# Shaping a nanobody against a C-type lysozyme inhibitor domain

The starting design is a nanobody that rests all three CDR loops, and part of its framework, against the strands and loops of its target, a C-type lysozyme inhibitor domain-containing protein. All structures and binding outcomes here are computational estimates, and none has been measured.

Target sequence: MKKLLAVAPFALLLSACATNAPITTTPETNTQPVVQSFTCEDNGQLTAAYTANGQTANLNVTLPKVGLTNAKITMEQAVSGSGARYVNNVNPKTTYDWHTKADYGIMTITSDNGQQYQVNCQL

Starting nanobody: QVQLVESGGALVQPGGSLRLSCAASGFTISDYSMRWYRQAPGKEREWVAGISSDGSDTSYEDSVKGRFTISRDDARNTVYLQMNSLKPEDTAVYYCAKQVYLYGAPASYYWGQGTQVTVSS

This is the structural model for those sequences.
Amino acid sequence: MKKLLAVAPFALLLSACATNAPITTTPETNTQPVVQSFTCEDNGQLTAAYTANGQTANLNVTLPKVGLTNAKITMEQAVSGSGARYVNNVNPKTTYDWHTKADYGIMTITSDNGQQYQVNCQL
Amino acid sequence: QVQLVESGGALVQPGGSLRLSCAASGFTISDYSMRWYRQAPGKEREWVAGISSDGSDTSYEDSVKGRFTISRDDARNTVYLQMNSLKPEDTAVYYCAKQVYLYGAPASYYWGQGTQVTVSS
């Protein structure tokens, strides 16, 4: 009386998943602009794309409280005591001042009557 | 050393046209906004026009809108002011300017020596 019970070999492929690889950040190179996305106070948004030499910042600004929606603002670097500062006053009736340091930035908008609107922005 | 040299100023009749040039040296204009100012006799220097570093943003003083056009040629390191439909009140010394932004201080300018525009019959 021969009964062959074929037990199929249970191939448990336990992939010890090396799924814990560190998140690989792409190395920063001088051949590409640095792009940052900020969330601002007052439901604002700001993206900044910097040229490789850091002299120009190309901003896209949404600040509903001052009527800006996807406003494209080209900024030039200014001297600052800390961080990086960018200014556009191409029309002297409205000065845009973008001051950024580490993971935050401050947008200041000055109108020709001297009124200022300032928001904090964070990555 | 930053230097700005304006040229193209002349005596012209009302309704005439001129093109001013501003040759820059000691820096490359491609990274900077550039501006024109003017100073009439007995008046303070006043802003006329501005252009952003990439040329995408241009602005004008109200009295010159539609008559004056600012432009840039970054390959020649030169800024232009095309002035059409000139009026006697446009008579002034015209200055090219590069703004300097200093932290905690009012904006400063590098100026050229200016070029005289006279609109008279």

Numbering runs sequentially along each chain and follows no antibody scheme. In the binder's CDR1, Asp31, Ser33 and Arg35 hydrogen bond to target Asn53, Glu76 and Asn89, respectively. CDR2 reaches target Thr74, Val90 and Asn91, while two CDR3 tyrosines lie along the target from Glu76 to Gly81. From the framework, Trp47 leans on target Asn91 and Pro92, and Asp62 forms a salt bridge with target Lys93.

Each trial ranks a variant against the current lead, which at first is the starting design.

## The CDR1 edge and CDR3

Trial 1 makes the CDR1 substitution D31Y, and predicted affinity decreases. Binder Asp31 hydrogen bonds to target Asn53 and rests against Gln55, two polar loop residues. The variant cannot be placed reliably, but a short hydrogen bond acceptor plausibly suits these amides better than a bulky ring does.

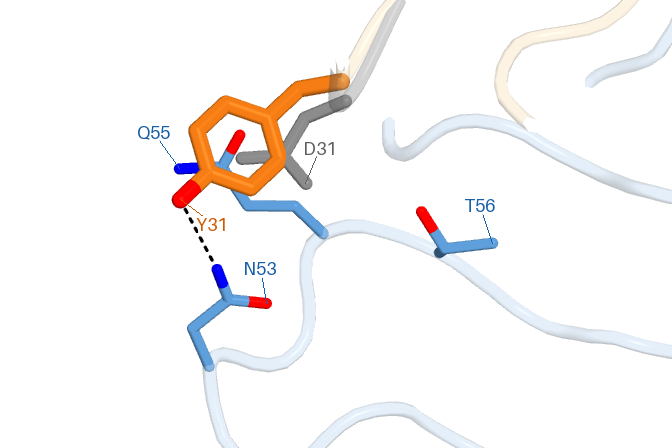
D31Y, with the old side chain in gray, the new one in orange, and target Asn53, Gln55 and Thr56 in blue. The close-ups each come from a single predicted structure, whose polar contacts are dashed; only those that persist from model to model count as bonds in the text.

In trial 2, Y101V in CDR3 leaves predicted affinity about the same. Binder Tyr101 covers target Glu76, Ala78 and Val87 and hydrogen bonds to Asn89, whereas valine only grazes target Ala78 and Val79. The contacts do not explain why this loss costs so little. The current lead keeps its tyrosine.

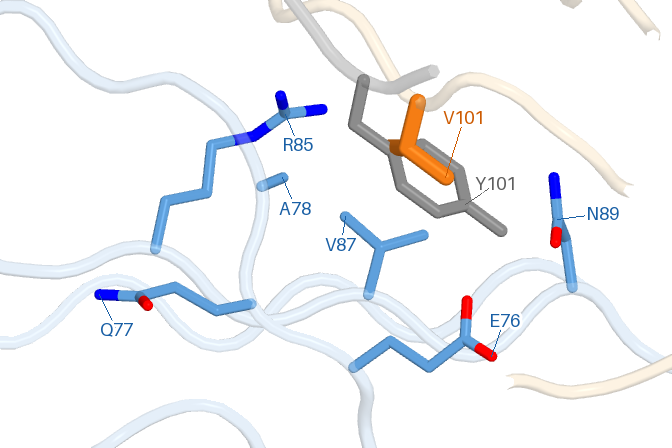
Y101V beside target Glu76, Ala78, Val87 and Asn89.

Trial 3, Y101S, is predicted to bind worse. Its docking is uncertain, so no new contacts can be described. A small polar serine probably offers little to the nonpolar side chains of target Ala78 and Val87, which the tyrosine covers.

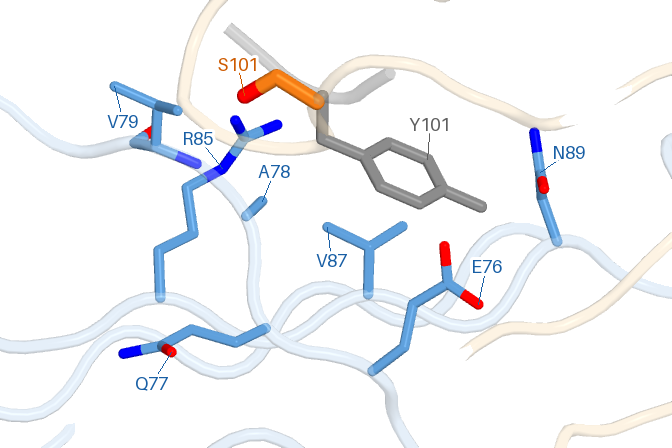
Y101S laid onto the earlier design's pose, with target Glu76, Ala78, Val87 and Asn89.

## CDR2 and the target's strands

Trial 4 brings D57E into CDR2, and the calculation favors it. Binder Asp57 only just reaches target Asn88 and Val90. Glutamate has the same charge and one more methylene, which apparently supplies the reach to hydrogen bond with Asn88 and settle against Val90. This variant becomes the current lead.

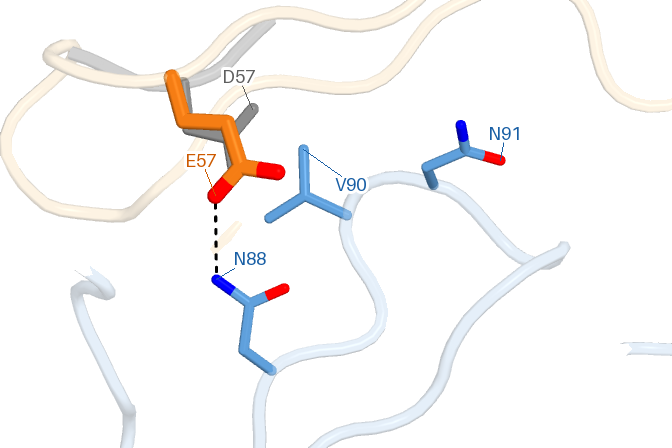
D57E near target Asn88, Val90 and Asn91.

Next door, trial 5 makes S56Y, and predicted affinity increases sharply. Binder Ser56 hydrogen bonds to target Thr74, while tyrosine instead lies against target Lys72. Binder Asp54 gains a salt bridge to that lysine, though binder Trp47 loses its contact with target Asn91. The ring may steady the flexible lysine where the aspartate can pair with it. S56Y is carried forward.

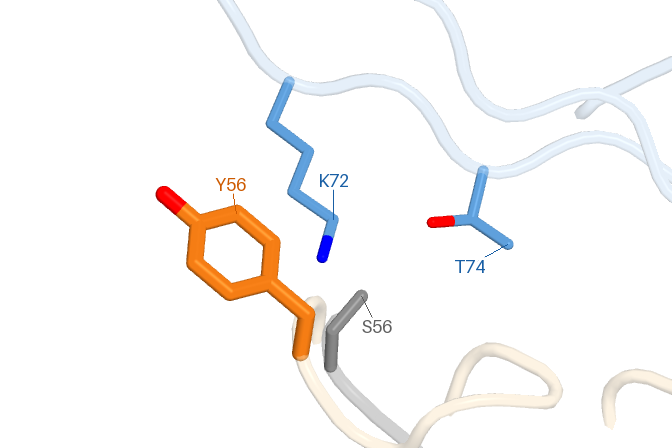
S56Y with target Lys72 and Thr74.

Trial 6 combines G50W in CDR2 with Q99T in CDR3 and is strongly disfavored by the calculation. In the current lead, binder Gly50 brushes target Val90, and binder Gln99 lightly meets target Glu76 and Asn89. The variant has no dependable placement. Crowding by tryptophan is plausible, but the two substitutions' effects cannot be separated here.

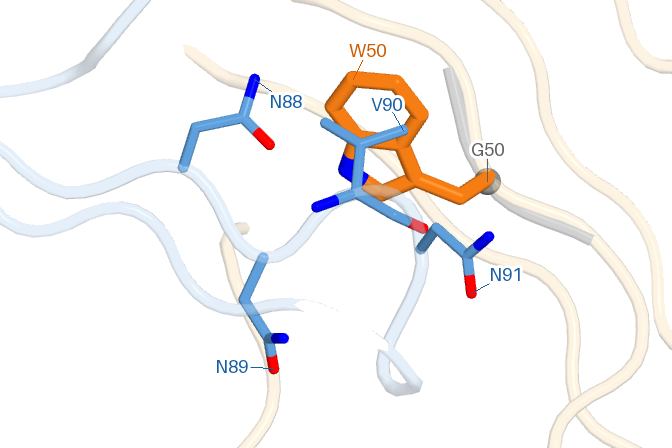
G50W laid onto the earlier design's pose, with target Asn88, Asn89, Val90 and Asn91.

With S52G in CDR2, trial 7 is predicted to bind worse. Binder Ser52 makes only glancing contact with target Thr74 and Val90, and glycine still grazes Val90. The larger changes are nearby: binder Asp54 loses its salt bridge and hydrogen bond, and binder Tyr56 leaves target Lys72. Glycine may loosen the loop that positions them.

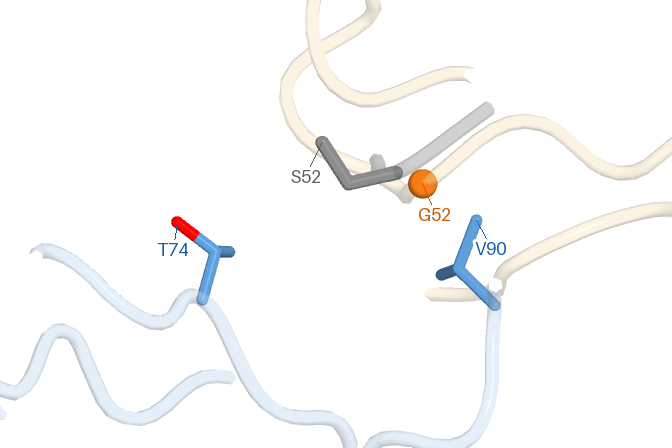
S52G next to target Thr74 and Val90.

## The target loops around Ser80 and Val90

Trial 8 pairs S59F in CDR2 with Y103W in CDR3, and predicted affinity falls. Binder Phe59 still touches target Val90 and Asn91 but lacks serine's hydrogen bond to the Val90 backbone, and binder Glu57 slips off that valine. Binder Tyr103 rests on target Val79 and Ser80, while tryptophan spans target Ser80, Arg85 and Asp97. Binder residues 101 and 103 both gain main-chain hydrogen bonds with target Val79. The losses around Val90 may outweigh these gains, though neither substitution is tested alone.

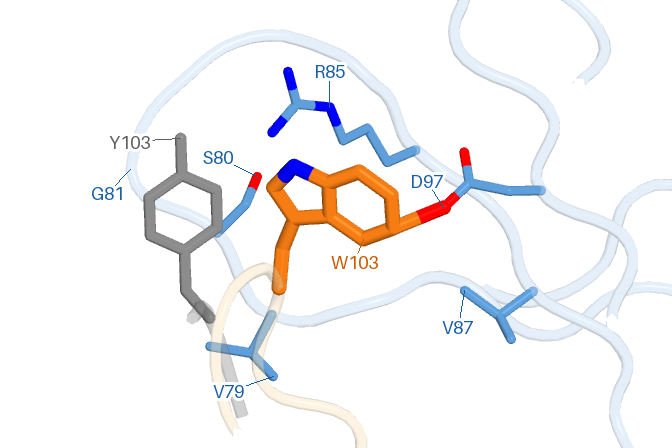
Y103W among target Val79, Ser80, Arg85 and Asp97.

## The center, around target Glu76 and Val87

Trial 9 makes S33H in CDR1 and is predicted to bind better. Binder Ser33 hydrogen bonds to target Glu76 through both backbone and side chain. Histidine keeps the backbone bond, nestles against target Met75, Glu76 and Val90, and hydrogen bonds to the backbone of target Val87. Binder Tyr101 also gains a hydrogen bond to target Glu76. The compact polar ring seems to fill space that serine leaves empty, and it joins the current lead.

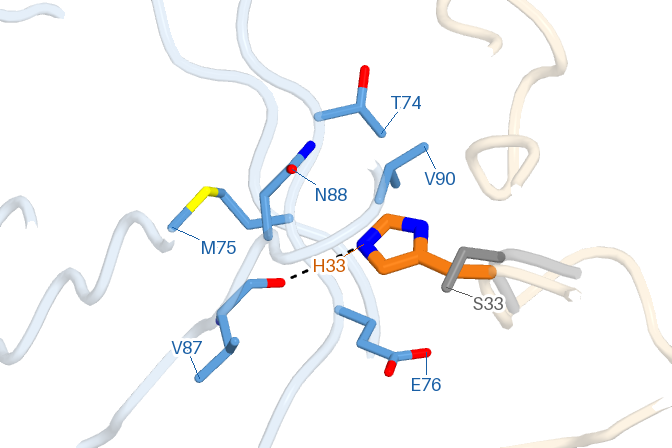
S33H amid target Met75, Glu76, Val87 and Val90.

At the same position, trial 10 makes H33K, and predicted affinity drops steeply. The model cannot settle on an arrangement for this complex. A flexible, charged lysine probably reproduces neither the ring's fit against target Met75 and Val90 nor its hydrogen bond geometry.

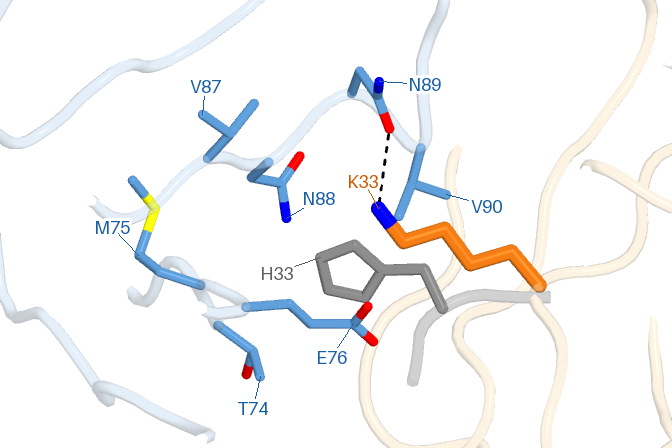
H33K with target Met75, Glu76, Val87 and Val90.

Trial 11, G50F in CDR2, is predicted to bind far worse. The variant's position on the target is unclear, but binder Gly50 already skims target Val90 without a side chain. Together with trial 6, this suggests there is no room for an aromatic ring.

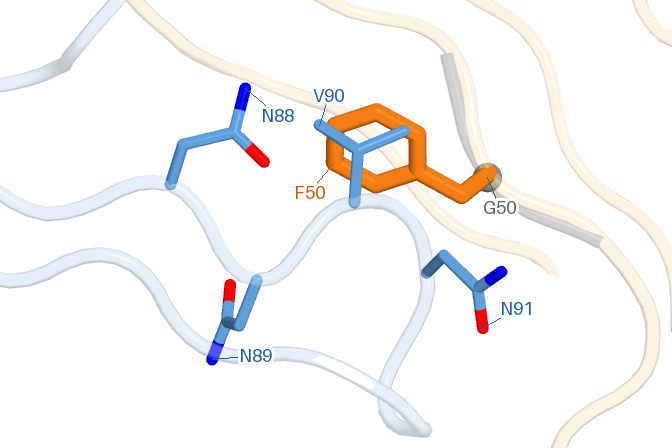
G50F laid onto the earlier design's pose, near target Asn89, Val90 and Asn91.

Trial 12 returns to CDR3 with Y101L, which the calculation disfavors. Leucine keeps contact with target Ala78 and Val87 and makes a main-chain hydrogen bond with Val79. It gives up tyrosine's packing and hydrogen bond at target Glu76, which binder Tyr32 now leans on. That loss may matter, although valine gave up more contact without penalty in the starting design, before this hydrogen bond was present.

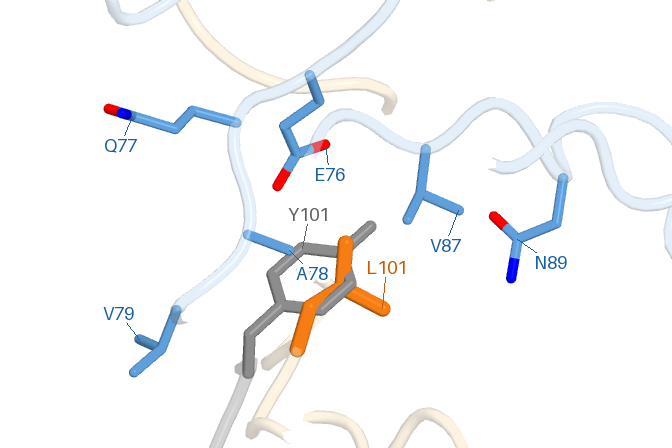
Y101L beside target Glu76, Ala78, Val79 and Val87.

## The tip of CDR2

In trial 13, D54F decreases predicted affinity. Binder Asp54 pairs with target Lys72 and both touches and hydrogen bonds to target Thr74. Phenylalanine rests on target Thr56 instead, and binder Tyr56 loses the lysine too. New contacts from binder Trp47 to target Asn91 and from binder Ser52 to target Thr74 apparently do not compensate.

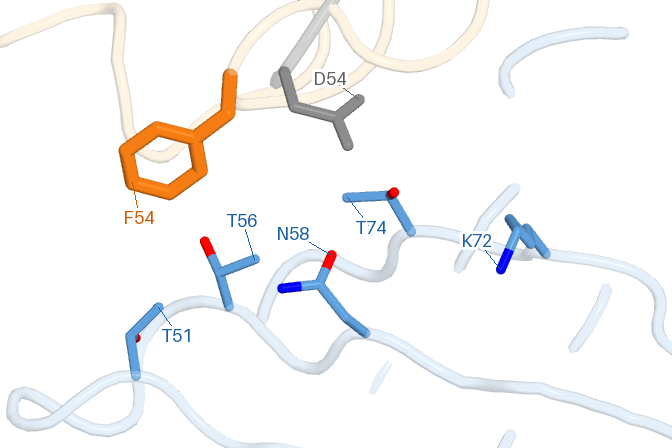
D54F with target Thr56, Lys72 and Thr74.

Trial 14 makes E57F and is heavily disfavored by the calculation. Binder Glu57 hydrogen bonds to target Asn88 and lies against Val90, whereas phenylalanine hardly meets either. Binder Trp47 regains target Asn91, but position 57 appears to need a polar tip as well as reach.

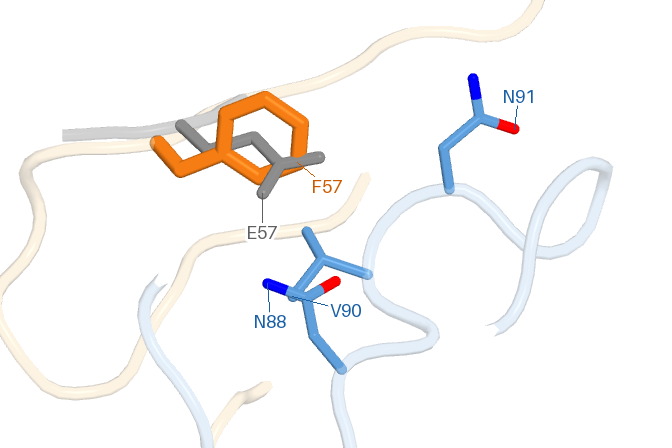
E57F near target Asn88, Val90 and Asn91.

With S53P in trial 15, predicted affinity decreases greatly. Binder Ser53 has only faint contact with target Thr56 and Thr74, and the variant yields no trustworthy pose, so contacts explain little. Proline restricts the backbone and removes an amide hydrogen, which could distort the loop.

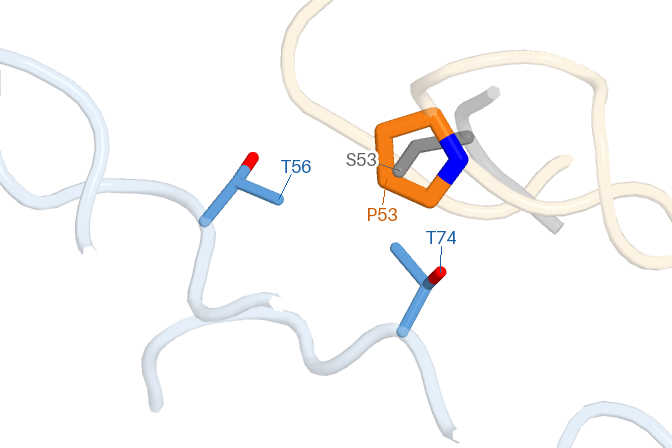
S53P next to target Thr56 and Thr74.

Trial 16, D54Q, is predicted to bind worse. Glutamine touches target Thr56 and Thr74 but makes neither aspartate's salt bridge nor its hydrogen bond, and binder Tyr56 again parts from target Lys72. Both neutral replacements share this pattern, suggesting that the negative charge helps organize the group.

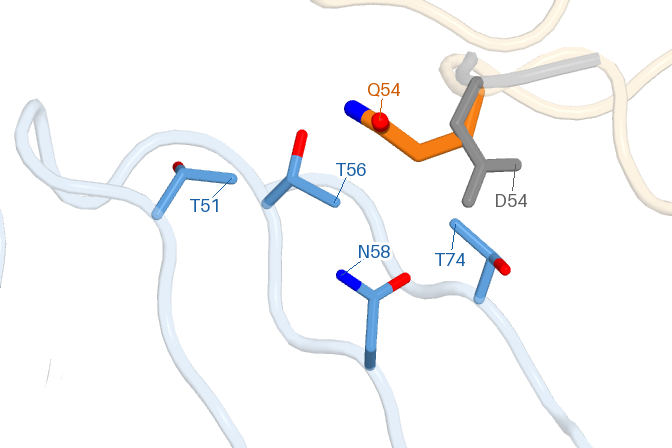
D54Q, with the old binder laid onto the new pose, near target Thr56, Asn58 and Thr74.

## The margins of CDR1 and CDR3

Trial 17 combines Y32H in CDR1 with L102R in CDR3, and predicted affinity increases. Binder His32 skims target Gln55 and Glu76 much as tyrosine does. Binder Leu102 has no consistent contact, and arginine merely brushes target Val79. Binder His33 gains a hydrogen bond to the backbone of target Glu76, so the benefit may be indirect. Neither substitution can be credited alone, and both enter the current lead.

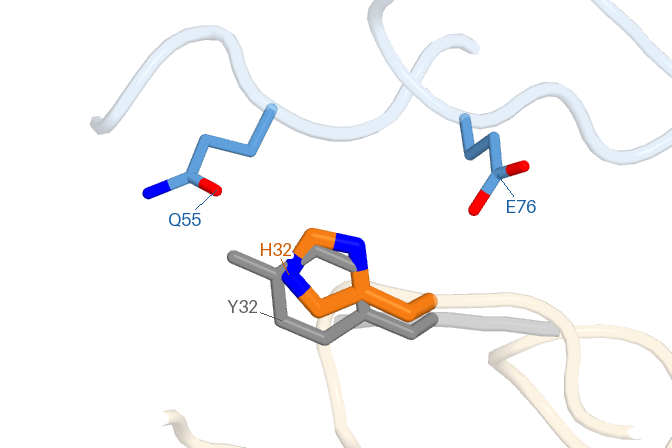
Y32H beside target Gln55 and Glu76.

Trial 18 makes H33W in CDR1 and is predicted to bind far worse. Binder His33 fits among target Met75, Glu76 and Val90 while bonding to the Glu76 and Val87 backbones. The variant's placement is unresolved, but tryptophan's double ring is probably too large for this space.

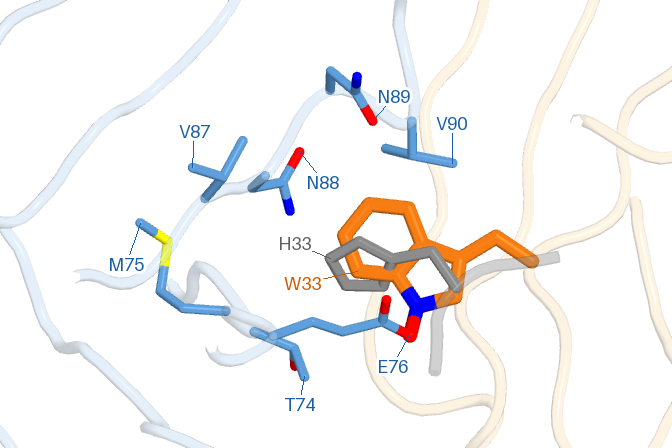
H33W amid target Met75, Glu76, Val87 and Val90.

## The whole interface

The best design overall comes from trial 17. It carries Y32H, S33H, S56Y, D57E and L102R, has a confidently modelled interface, and is predicted to bind far better than the start.

Final nanobody: QVQLVESGGALVQPGGSLRLSCAASGFTISDHHMRWYRQAPGKEREWVAGISSDGYETSYEDSVKGRFTISRDDARNTVYLQMNSLKPEDTAVYYCAKQVYRYGAPASYYWGQGTQVTVSS

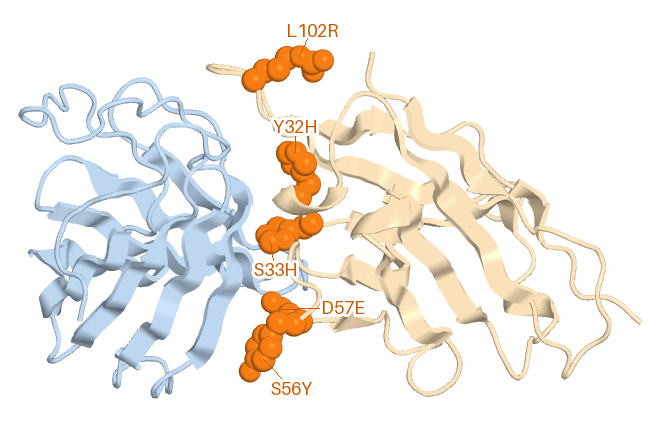
The final complex, with the target in pale blue, the binder in pale orange, and side chains that differ from the start as orange spheres.

At the center, the predictions favor histidine at binder position 33, a compact ring that both packs and bonds to the target backbone. In CDR2 they favor an acidic Asp54 and an aromatic Tyr56 sharing target Lys72, plus the long, polar Glu57 reaching target Asn88. Binder Tyr101 covers the patch around target Ala78 and Val87, where valine is tolerated in the starting design but serine and leucine are disfavored where tried. Small polar residues at binder positions 31 and 59 hydrogen bond to target loops, though the evidence for Ser59, like that for His32 and Arg102, comes only from paired substitutions.

The predictions argue against aromatic rings at binder positions 31, 50, 54 and 57, lysine or tryptophan at 33, and losing the charge at 54. They also favor keeping binder Ser52 and Ser53 over glycine and proline, respectively: these serines contact the target very little, but they appear to hold CDR2 in the shape its other contacts need.